The target was a heme-binding protein from Rhizobium.

Target sequence: MSKTSIVREAFAISLETATRLVSAAIASEERQSIPMSVVVVDAAGQLVHASRMDGATLLSYEVAQRKAWTAAMTGFDTDGVRHFIESDAGSLRSMPHLPGFSVVSGGLPIIVDKRCVGAIGVSGGPAPIDLAVAKVALESL

Starting antibody Fv, with heavy (HC) and light (LC) chains each numbered sequentially: VH: EVKLLESGGGLVKPGGSLKLSCTASGITVSNIDMSWVRQIPEKRLEWVASINRYGNINYPDSVAGRFTISRDNVRNILYLQMSSLRSEDTALYYCARGFAFSYWGQGTLVTVSS VL: DIVMTQAAFSNPVTLGTSASISCRSTKSLSDGDDEFALYWYLQKPGQSPQLLIYQLFLRASGVPNRFSSSGSGTDFTLRISRVEAEDVGVYYCAQGVQGRFTFGGGTKLEIK

In silico complex, binder last:
Amino acid sequence: MSKTSIVREAFAISLETATRLVSAAIASEERQSIPMSVVVVDAAGQLVHASRMDGATLLSYEVAQRKAWTAAMTGFDTDGVRHFIESDAGSLRSMPHLPGFSVVSGGLPIIVDKRCVGAIGVSGGPAPIDLAVAKVALESL
Amino acid sequence: EVKLLESGGGLVKPGGSLKLSCTASGITVSNIDMSWVRQIPEKRLEWVASINRYGNINYPDSVAGRFTISRDNVRNILYLQMSSLRSEDTALYYCARGFAFSYWGQGTLVTVSS
Amino acid sequence: DIVMTQAAFSNPVTLGTSASISCRSTKSLSDGDDEFALYWYLQKPGQSPQLLIYQLFLRASGVPNRFSSSGSGTDFTLRISRVEAEDVGVYYCAQGVQGRFTFGGGTKLEIK
Repeated sequence: MSKTSIVREAFAISLETATRLVSAAIASEERQSIPMSVVVVDAAGQLVHASRMDGATLLSYEVAQRKAWTAAMTGFDTDGVRHFIESDAGSLRSMPHLPGFSVVSGGLPIIVDKRCVGAIGVSGGPAPIDLAVAKVALESL
Repeated sequence: EVKLLESGGGLVKPGGSLKLSCTASGITVSNIDMSWVRQIPEKRLEWVASINRYGNINYPDSVAGRFTISRDNVRNILYLQMSSLRSEDTALYYCARGFAFSYWGQGTLVTVSS
Repeated sequence: DIVMTQAAFSNPVTLGTSASISCRSTKSLSDGDDEFALYWYLQKPGQSPQLLIYQLFLRASGVPNRFSSSGSGTDFTLRISRVEAEDVGVYYCAQGVQGRFTFGGGTKLEIK
């Protein structure tokens, strides 16, 4: 007789690690003193920790949250998602209308031991700077 | 503070094998991009292996099929297994961290000579 | 693969003046991404290489603002204002398109 499992294990980023990632992003020289919003979500796209720096626009928080959500939901950098939808006409026309979706650079999945445990999103500067800040924050893992 | 220390270099005959180690502190090698880059004496730098934070591995054609990058999460060590070594593999081998090679070790010398 | 080309020597410079180091790629490094896969490294005598510039224009941590990088398409330039004695060394450009890296041959900065 076969056995089936009713449940499976899942892993999510801890608040301690999410807080450390946000702090690393804010402290980074790559930010070039531009006020930014930094958002960390879990693998289900739910907020774990975020900071909106003084001087960062409210739009930056919304966009950072969307970058993080998109990276968590897809498991890819927001750049990778953008390249995919640009190569597929149906996706390009449909996916930008999803609530919470953004393919602007600066959203990255958080990978620990080959598992996606969440994502980080950074917004407030030019897209290349947002991306660099997100990448450097993840190097603190 | 990040520190990277390469070891395991030495003299080896053509066709032989050697395993390099990069012992890391201040970072966790399994969670970030890590690379091996070599410098042929009096010559240019050459990238030879990368493993990214997703675990995806990439090599140039010059070493593909002969070199294998790997890492030990428990000991926090990056490895380069080299086989079928040739005289043109003689170089100082660095490990480097990050997608942009933001920090480099001091290197370990590999000499392939008969 | 993309070939990166540099002259082996810069024109000698007087301390306190500016220097420029050129790099050329066989293929455009601008492809519509927000990520520009061009890098600059300095190898001082007897030392390991150190990152100066990544993503074409971003200075690495601890690199003074007298270093800057510019370029587009296939032509790239590292500029060093107010050259100091510790800037002596070999400067390498590199590209990293699609996670595959190639380095230029290096340009030695000479002081008069």

All structures and outcomes here were computed by a prediction model, not measured in an assay.

## Mutant 1: HC Y54R

The swap HC Y54R, in CDR-H2, scored far below the starting design, which remained the reference. HC Tyr54 had hydrogen-bonded to target Asp77 and rested against Pro109 and Ile111 on a target strand. With arginine, the model could not place the antibody reliably. Arginine can pair with aspartate, but it probably made a poor substitute for an aromatic ring on this nonpolar patch.

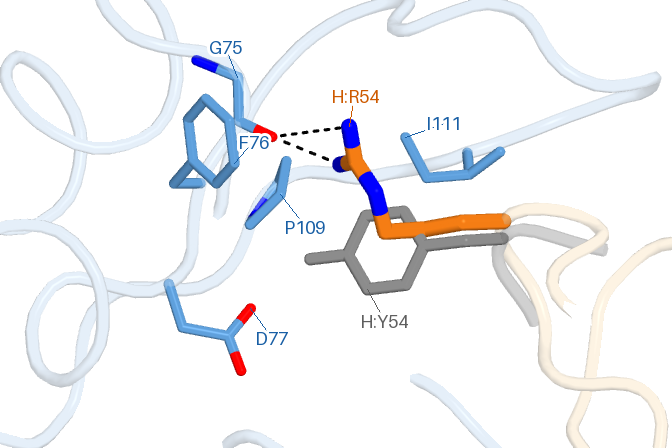
HC Y54R near target Asp77, Pro109 and Ile111, with the old side chain in gray, the new one in orange and target residues in blue. Throughout, dashed lines are the polar contacts of just the one model drawn; the discussion ignores those that don't recur across predictions.

## Mutant 2: HC R53S

HC R53S, one position earlier, was predicted to diminish binding sharply. HC Arg53 had formed a salt bridge with target Asp77 and a hydrogen bond to the backbone of target Pro109. The mutant gave no dependable complex, plausibly because serine lacks the charge and reach for those interactions.

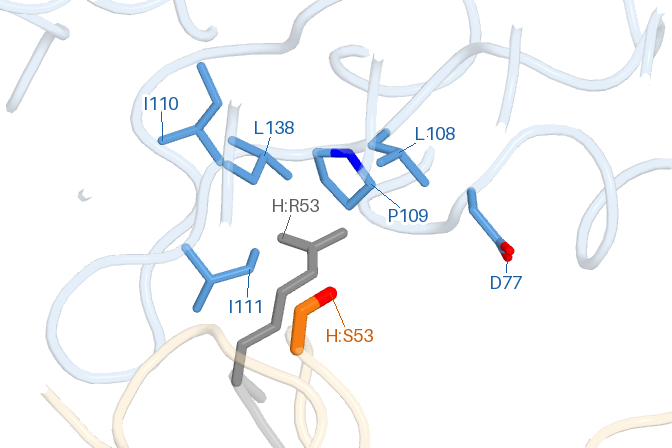
HC R53S beside target Asp77 and Pro109.

## Mutant 3: LC L58W

In CDR-L2, LC L58W underperformed the reference in silico. LC Leu58 had only grazed target Gln32, Pro128, Ile129 and Ala132. The binding geometry became uncertain with tryptophan, whose broad, rigid ring may have been too bulky for this mostly helical surface.

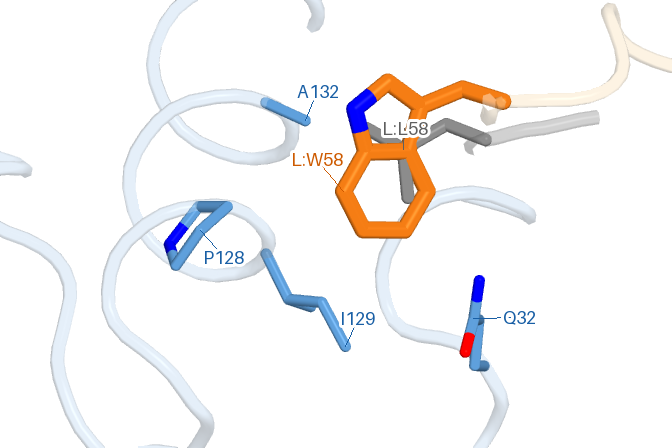
LC L58W with target Gln32, Pro128, Ile129 and Ala132.

## Mutant 4: LC L58M

At the same position, LC L58M was predicted to boost binding and became the reference. Where leucine had made glancing contact, LC Met58 settled against target Glu30 and Ala132. Its flexible, unbranched chain probably reached a surface that neither leucine nor tryptophan fitted well.

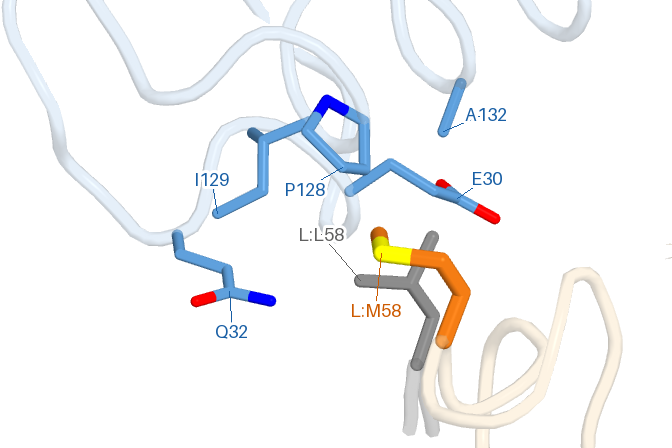
LC L58M with target Glu30, Pro128 and Ala132.

## Mutant 5: LC D34K

The charge reversal LC D34K, in CDR-L1, was predicted to be strongly deleterious. In the reference, LC Asp34 only brushed target Arg82 and Ala127, and lysine found no lasting partner on the target. Such faint contacts did not explain so large a loss, although repulsion between lysine and target Arg82 may have contributed.

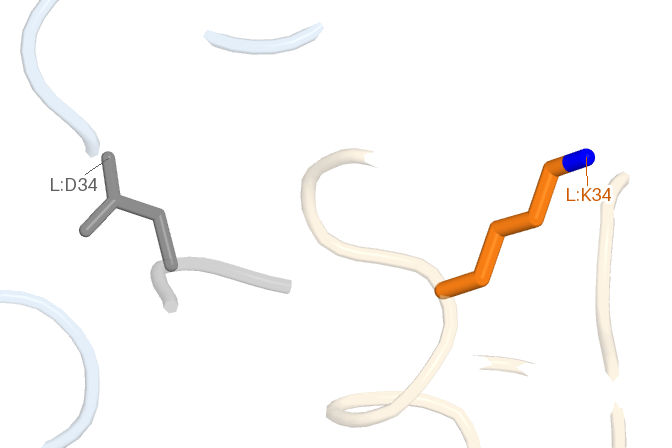
LC D34K, with the old binder laid onto the new pose and no target residue near enough to draw.

## Mutant 6: HC I32L and LC F36M

Together, HC I32L in CDR-H1 and LC F36M in CDR-L1 scored above the reference, and both were carried forward. HC Leu32 lay against target Glu139, as isoleucine had, while neither LC Phe36 nor LC Met36 touched the target consistently. The contacts left the gain unexplained. A subtle change in packing or loop shape was possible, but neither swap was tested alone, so neither could be credited.

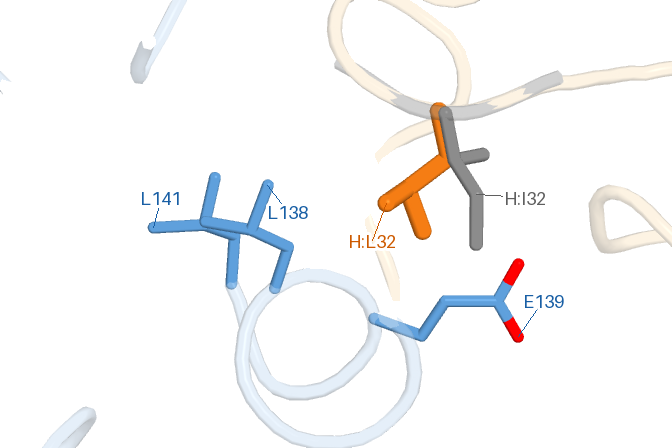
HC I32L near target Leu138, Glu139 and Leu141.

## Mutant 7: HC R53Y

HC R53Y made the antibody much less likely to bind, by the model. In the updated reference, HC Arg53 still linked target Asp77 with the Pro109 backbone, whereas the mutant had no convincing placement. Tyrosine is large and can donate a hydrogen bond, but these features apparently could not replace arginine's charged tip.

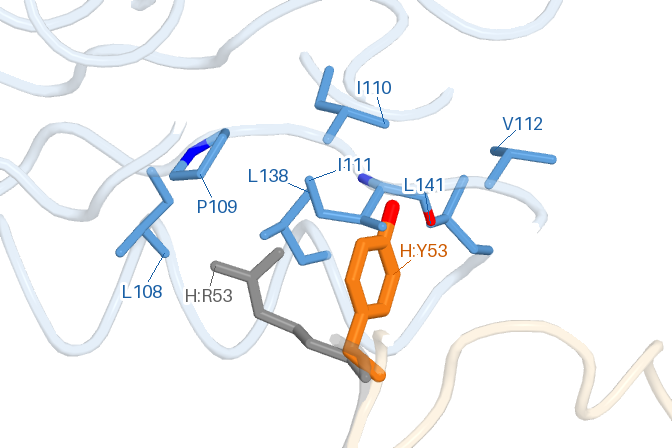
HC R53Y laid onto the reference pose, near target Pro109, Ile111 and Leu138.

## Mutant 8: HC R53G and HC G98A

Pairing HC R53G with HC G98A, in CDR-H3, gave a mutant that scored far below the reference. Glycine removed the side chain that had engaged target Asp77 and Pro109, while alanine added a methyl group where HC Gly98 had skimmed target Glu139. No reliable complex emerged. Losing the arginine could have accounted for the drop, leaving the effect of HC G98A unknown.

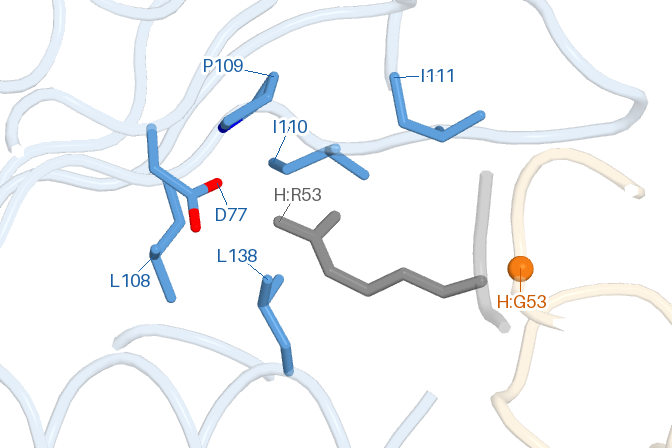
HC R53G laid onto the reference pose, beside target Asp77 and Pro109.

## Mutant 9: HC R53S

Repeated on the current reference, HC R53S again underperformed heavily in silico. Without the arginine that had held target Asp77 and the Pro109 backbone, the antibody's position was uncertain. The swaps adopted since mutant 2 evidently did not compensate.

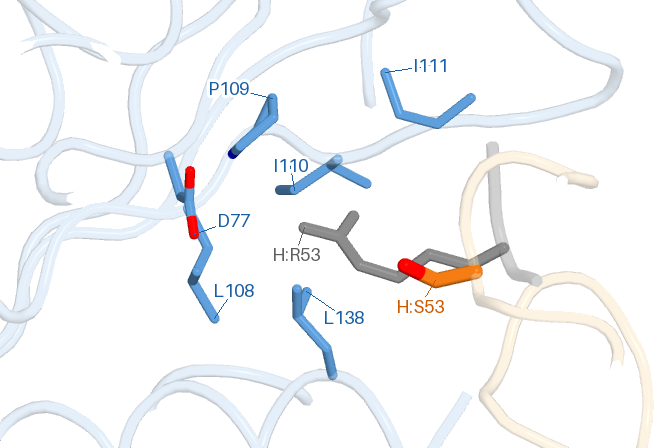
HC R53S with target Asp77, Pro109 and Ile111.

## Mutant 10: LC Y54F

The framework swap LC Y54F was predicted to be beneficial and joined the reference. LC Tyr54 had hydrogen-bonded to target Glu30 and leaned on Glu30 and Ala132. Phenylalanine gave up that hydrogen bond but kept the packing, and LC Ser61 gained a backbone hydrogen bond to target Glu30. The ring therefore seemed to be the useful part, and removing the hydroxyl may have let the glutamate take a better-placed partner.

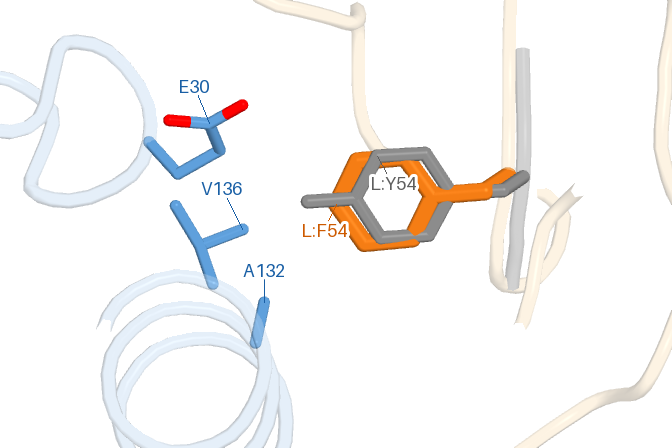
LC Y54F with target Glu30, Ala132 and Val136.

## Mutant 11: HC R53Y

Tried with LC Phe54 in place, HC R53Y was predicted to diminish binding greatly. As before, replacing the partner of target Asp77 and Pro109 left no trustworthy arrangement of the complex. The LC improvement did not appear to ease the dependence on CDR-H2.

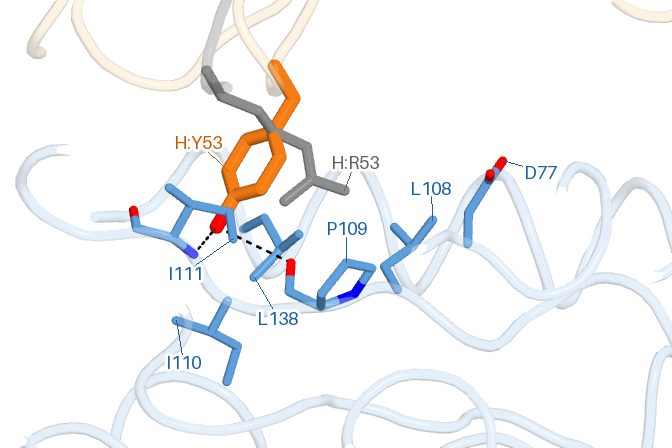
HC R53Y beside target Asp77, Pro109 and Leu138.

## Mutant 12: HC R53H

HC R53H scored far below the reference. Histidine kept neither the salt bridge to target Asp77 nor the bond to the Pro109 backbone, and merely grazed target Ile111. Its neighbour HC Tyr54 also changed, trading its hydrogen bond to the target Asp77 side chain for one to that residue's backbone and coming to rest on target Phe76. Histidine, shorter and mostly uncharged, probably could not span the site, and the rearrangement suggested that arginine also helped position the tyrosine.

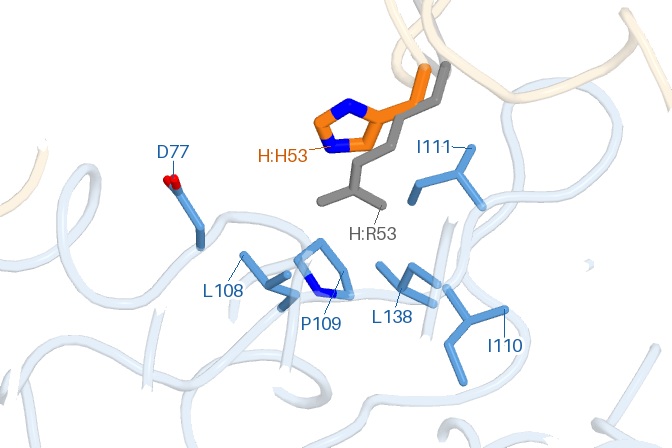
HC R53H near target Asp77, Pro109 and Ile111.

## Mutant 13: HC R53Y and LC D33E

The combination of HC R53Y and LC D33E, in CDR-L1, was predicted to be highly deleterious. LC Asp33 had formed a salt bridge with target Arg82, and had both hydrogen-bonded to and nestled against target His83. Glutamate kept the charge on a longer chain, but the complex was too uncertain to show its contacts. Since HC R53Y alone had already caused a large drop, LC D33E could not be judged.

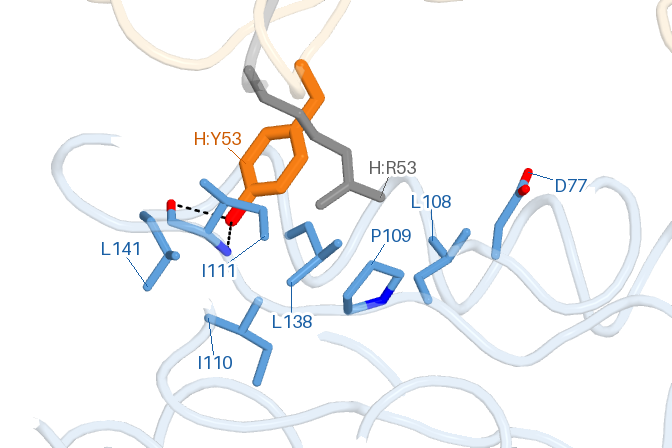
HC R53Y with target Asp77, Pro109 and Leu141.

## Mutant 14: HC R53K and HC Y54S

With HC R53K and HC Y54S, the antibody was far less likely to bind, by the model, and found no well-defined position. Lysine kept the positive charge but lacked the forked guanidinium group that can engage target Asp77 and the Pro109 backbone at once. Serine removed the ring that had covered target Pro109 and Ile111. Either loss could have been responsible, so whether lysine alone would serve remained open.

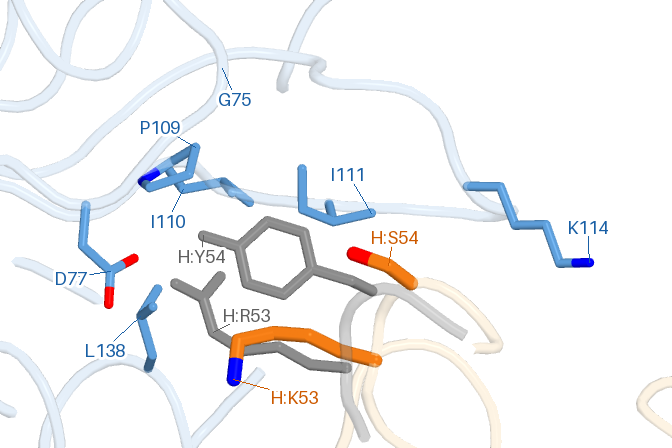
HC R53K and HC Y54S laid onto the reference pose, near target Asp77, Pro109 and Ile111.

## Mutant 15: HC R53E and HC Y54D

The acidic pair HC R53E and HC Y54D underperformed the reference in silico by a wide margin. The model gave no credible complex. Carboxylates would probably have repelled target Asp77, which both original residues had engaged, and offered little to the nonpolar Pro109 and Ile111. The share of each swap could not be separated.

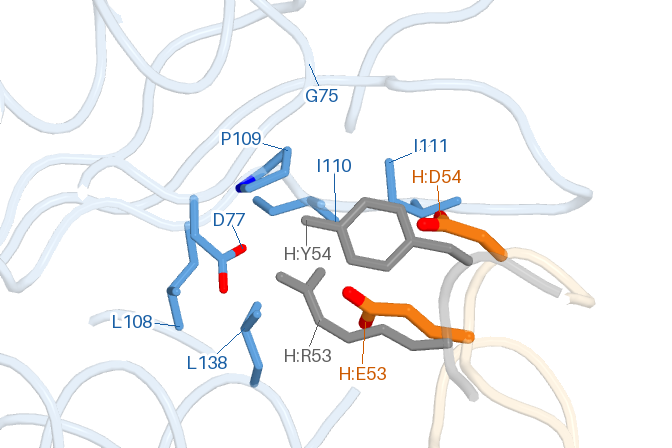
HC R53E and HC Y54D laid onto the reference pose, beside target Asp77, Pro109 and Ile111.

## Mutant 16: HC R53F

HC R53F was predicted to diminish binding severely, and the antibody's placement was again unreliable. Phenylalanine offered neither a charge for target Asp77 nor a side-chain donor for the Pro109 backbone, suggesting that nonpolar bulk was no replacement for those polar links.

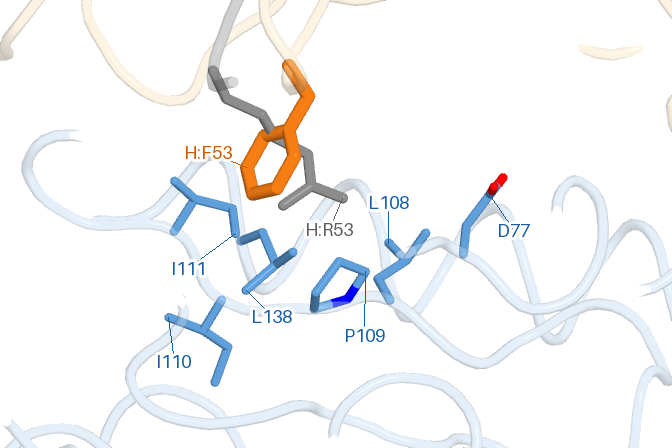
HC R53F with target Asp77, Pro109 and Ile110.

## The best design and what the target favored

The best design was mutant 10, which carried HC I32L with LC F36M, Y54F and L58M. It scored far above the starting design, and its interface was predicted with confidence.

Final sequence: VH: EVKLLESGGGLVKPGGSLKLSCTASGITVSNLDMSWVRQIPEKRLEWVASINRYGNINYPDSVAGRFTISRDNVRNILYLQMSSLRSEDTALYYCARGFAFSYWGQGTLVTVSS VL: DIVMTQAAFSNPVTLGTSASISCRSTKSLSDGDDEMALYWYLQKPGQSPQLLIFQLFMRASGVPNRFSSSGSGTDFTLRISRVEAEDVGVYYCAQGVQGRFTFGGGTKLEIK

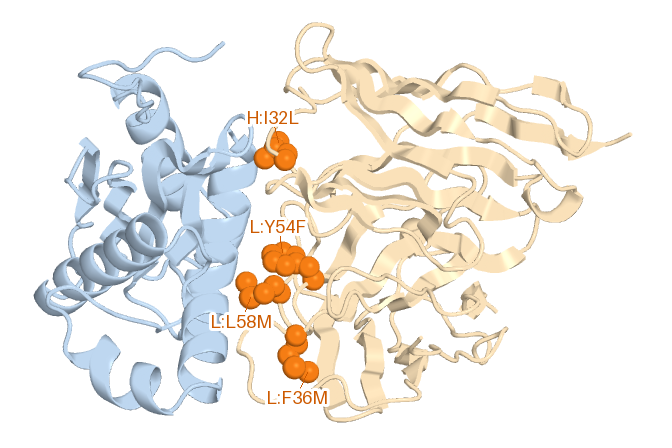
The whole final complex, with the target in pale blue, the binder in pale orange and side chains that differ from the start as orange spheres.

Above all, the predictions favored arginine at HC 53, reaching target Asp77 and the Pro109 backbone, next to tyrosine at HC 54, bonding to Asp77 and covering Pro109 and Ile111. Against target Glu30 and Ala132, they favored nonpolar side chains of fitting shape: phenylalanine at LC 54 and flexible methionine at LC 58. HC Leu32 and LC Met36 were favored as a pair.

The modelled interface also drew on an acidic CDR-L1. LC Asp33 paired with target Arg82, LC Glu35 paired with target Lys135, and LC Asp34 hydrogen-bonded to target Ser105, although the last two LC residues sat near the like charge of target Asp79. HC Phe99 lay across target Lys135 and Glu139. Of these supporting positions, only LC 34 was tested alone.

The predictions argued against small, aromatic or acidic replacements for HC Arg53, against removing the ring of HC Tyr54, and against lysine at LC 34 or tryptophan at LC 58. They favored keeping the CDR-H2 pair intact while refining the packing elsewhere with conservative swaps.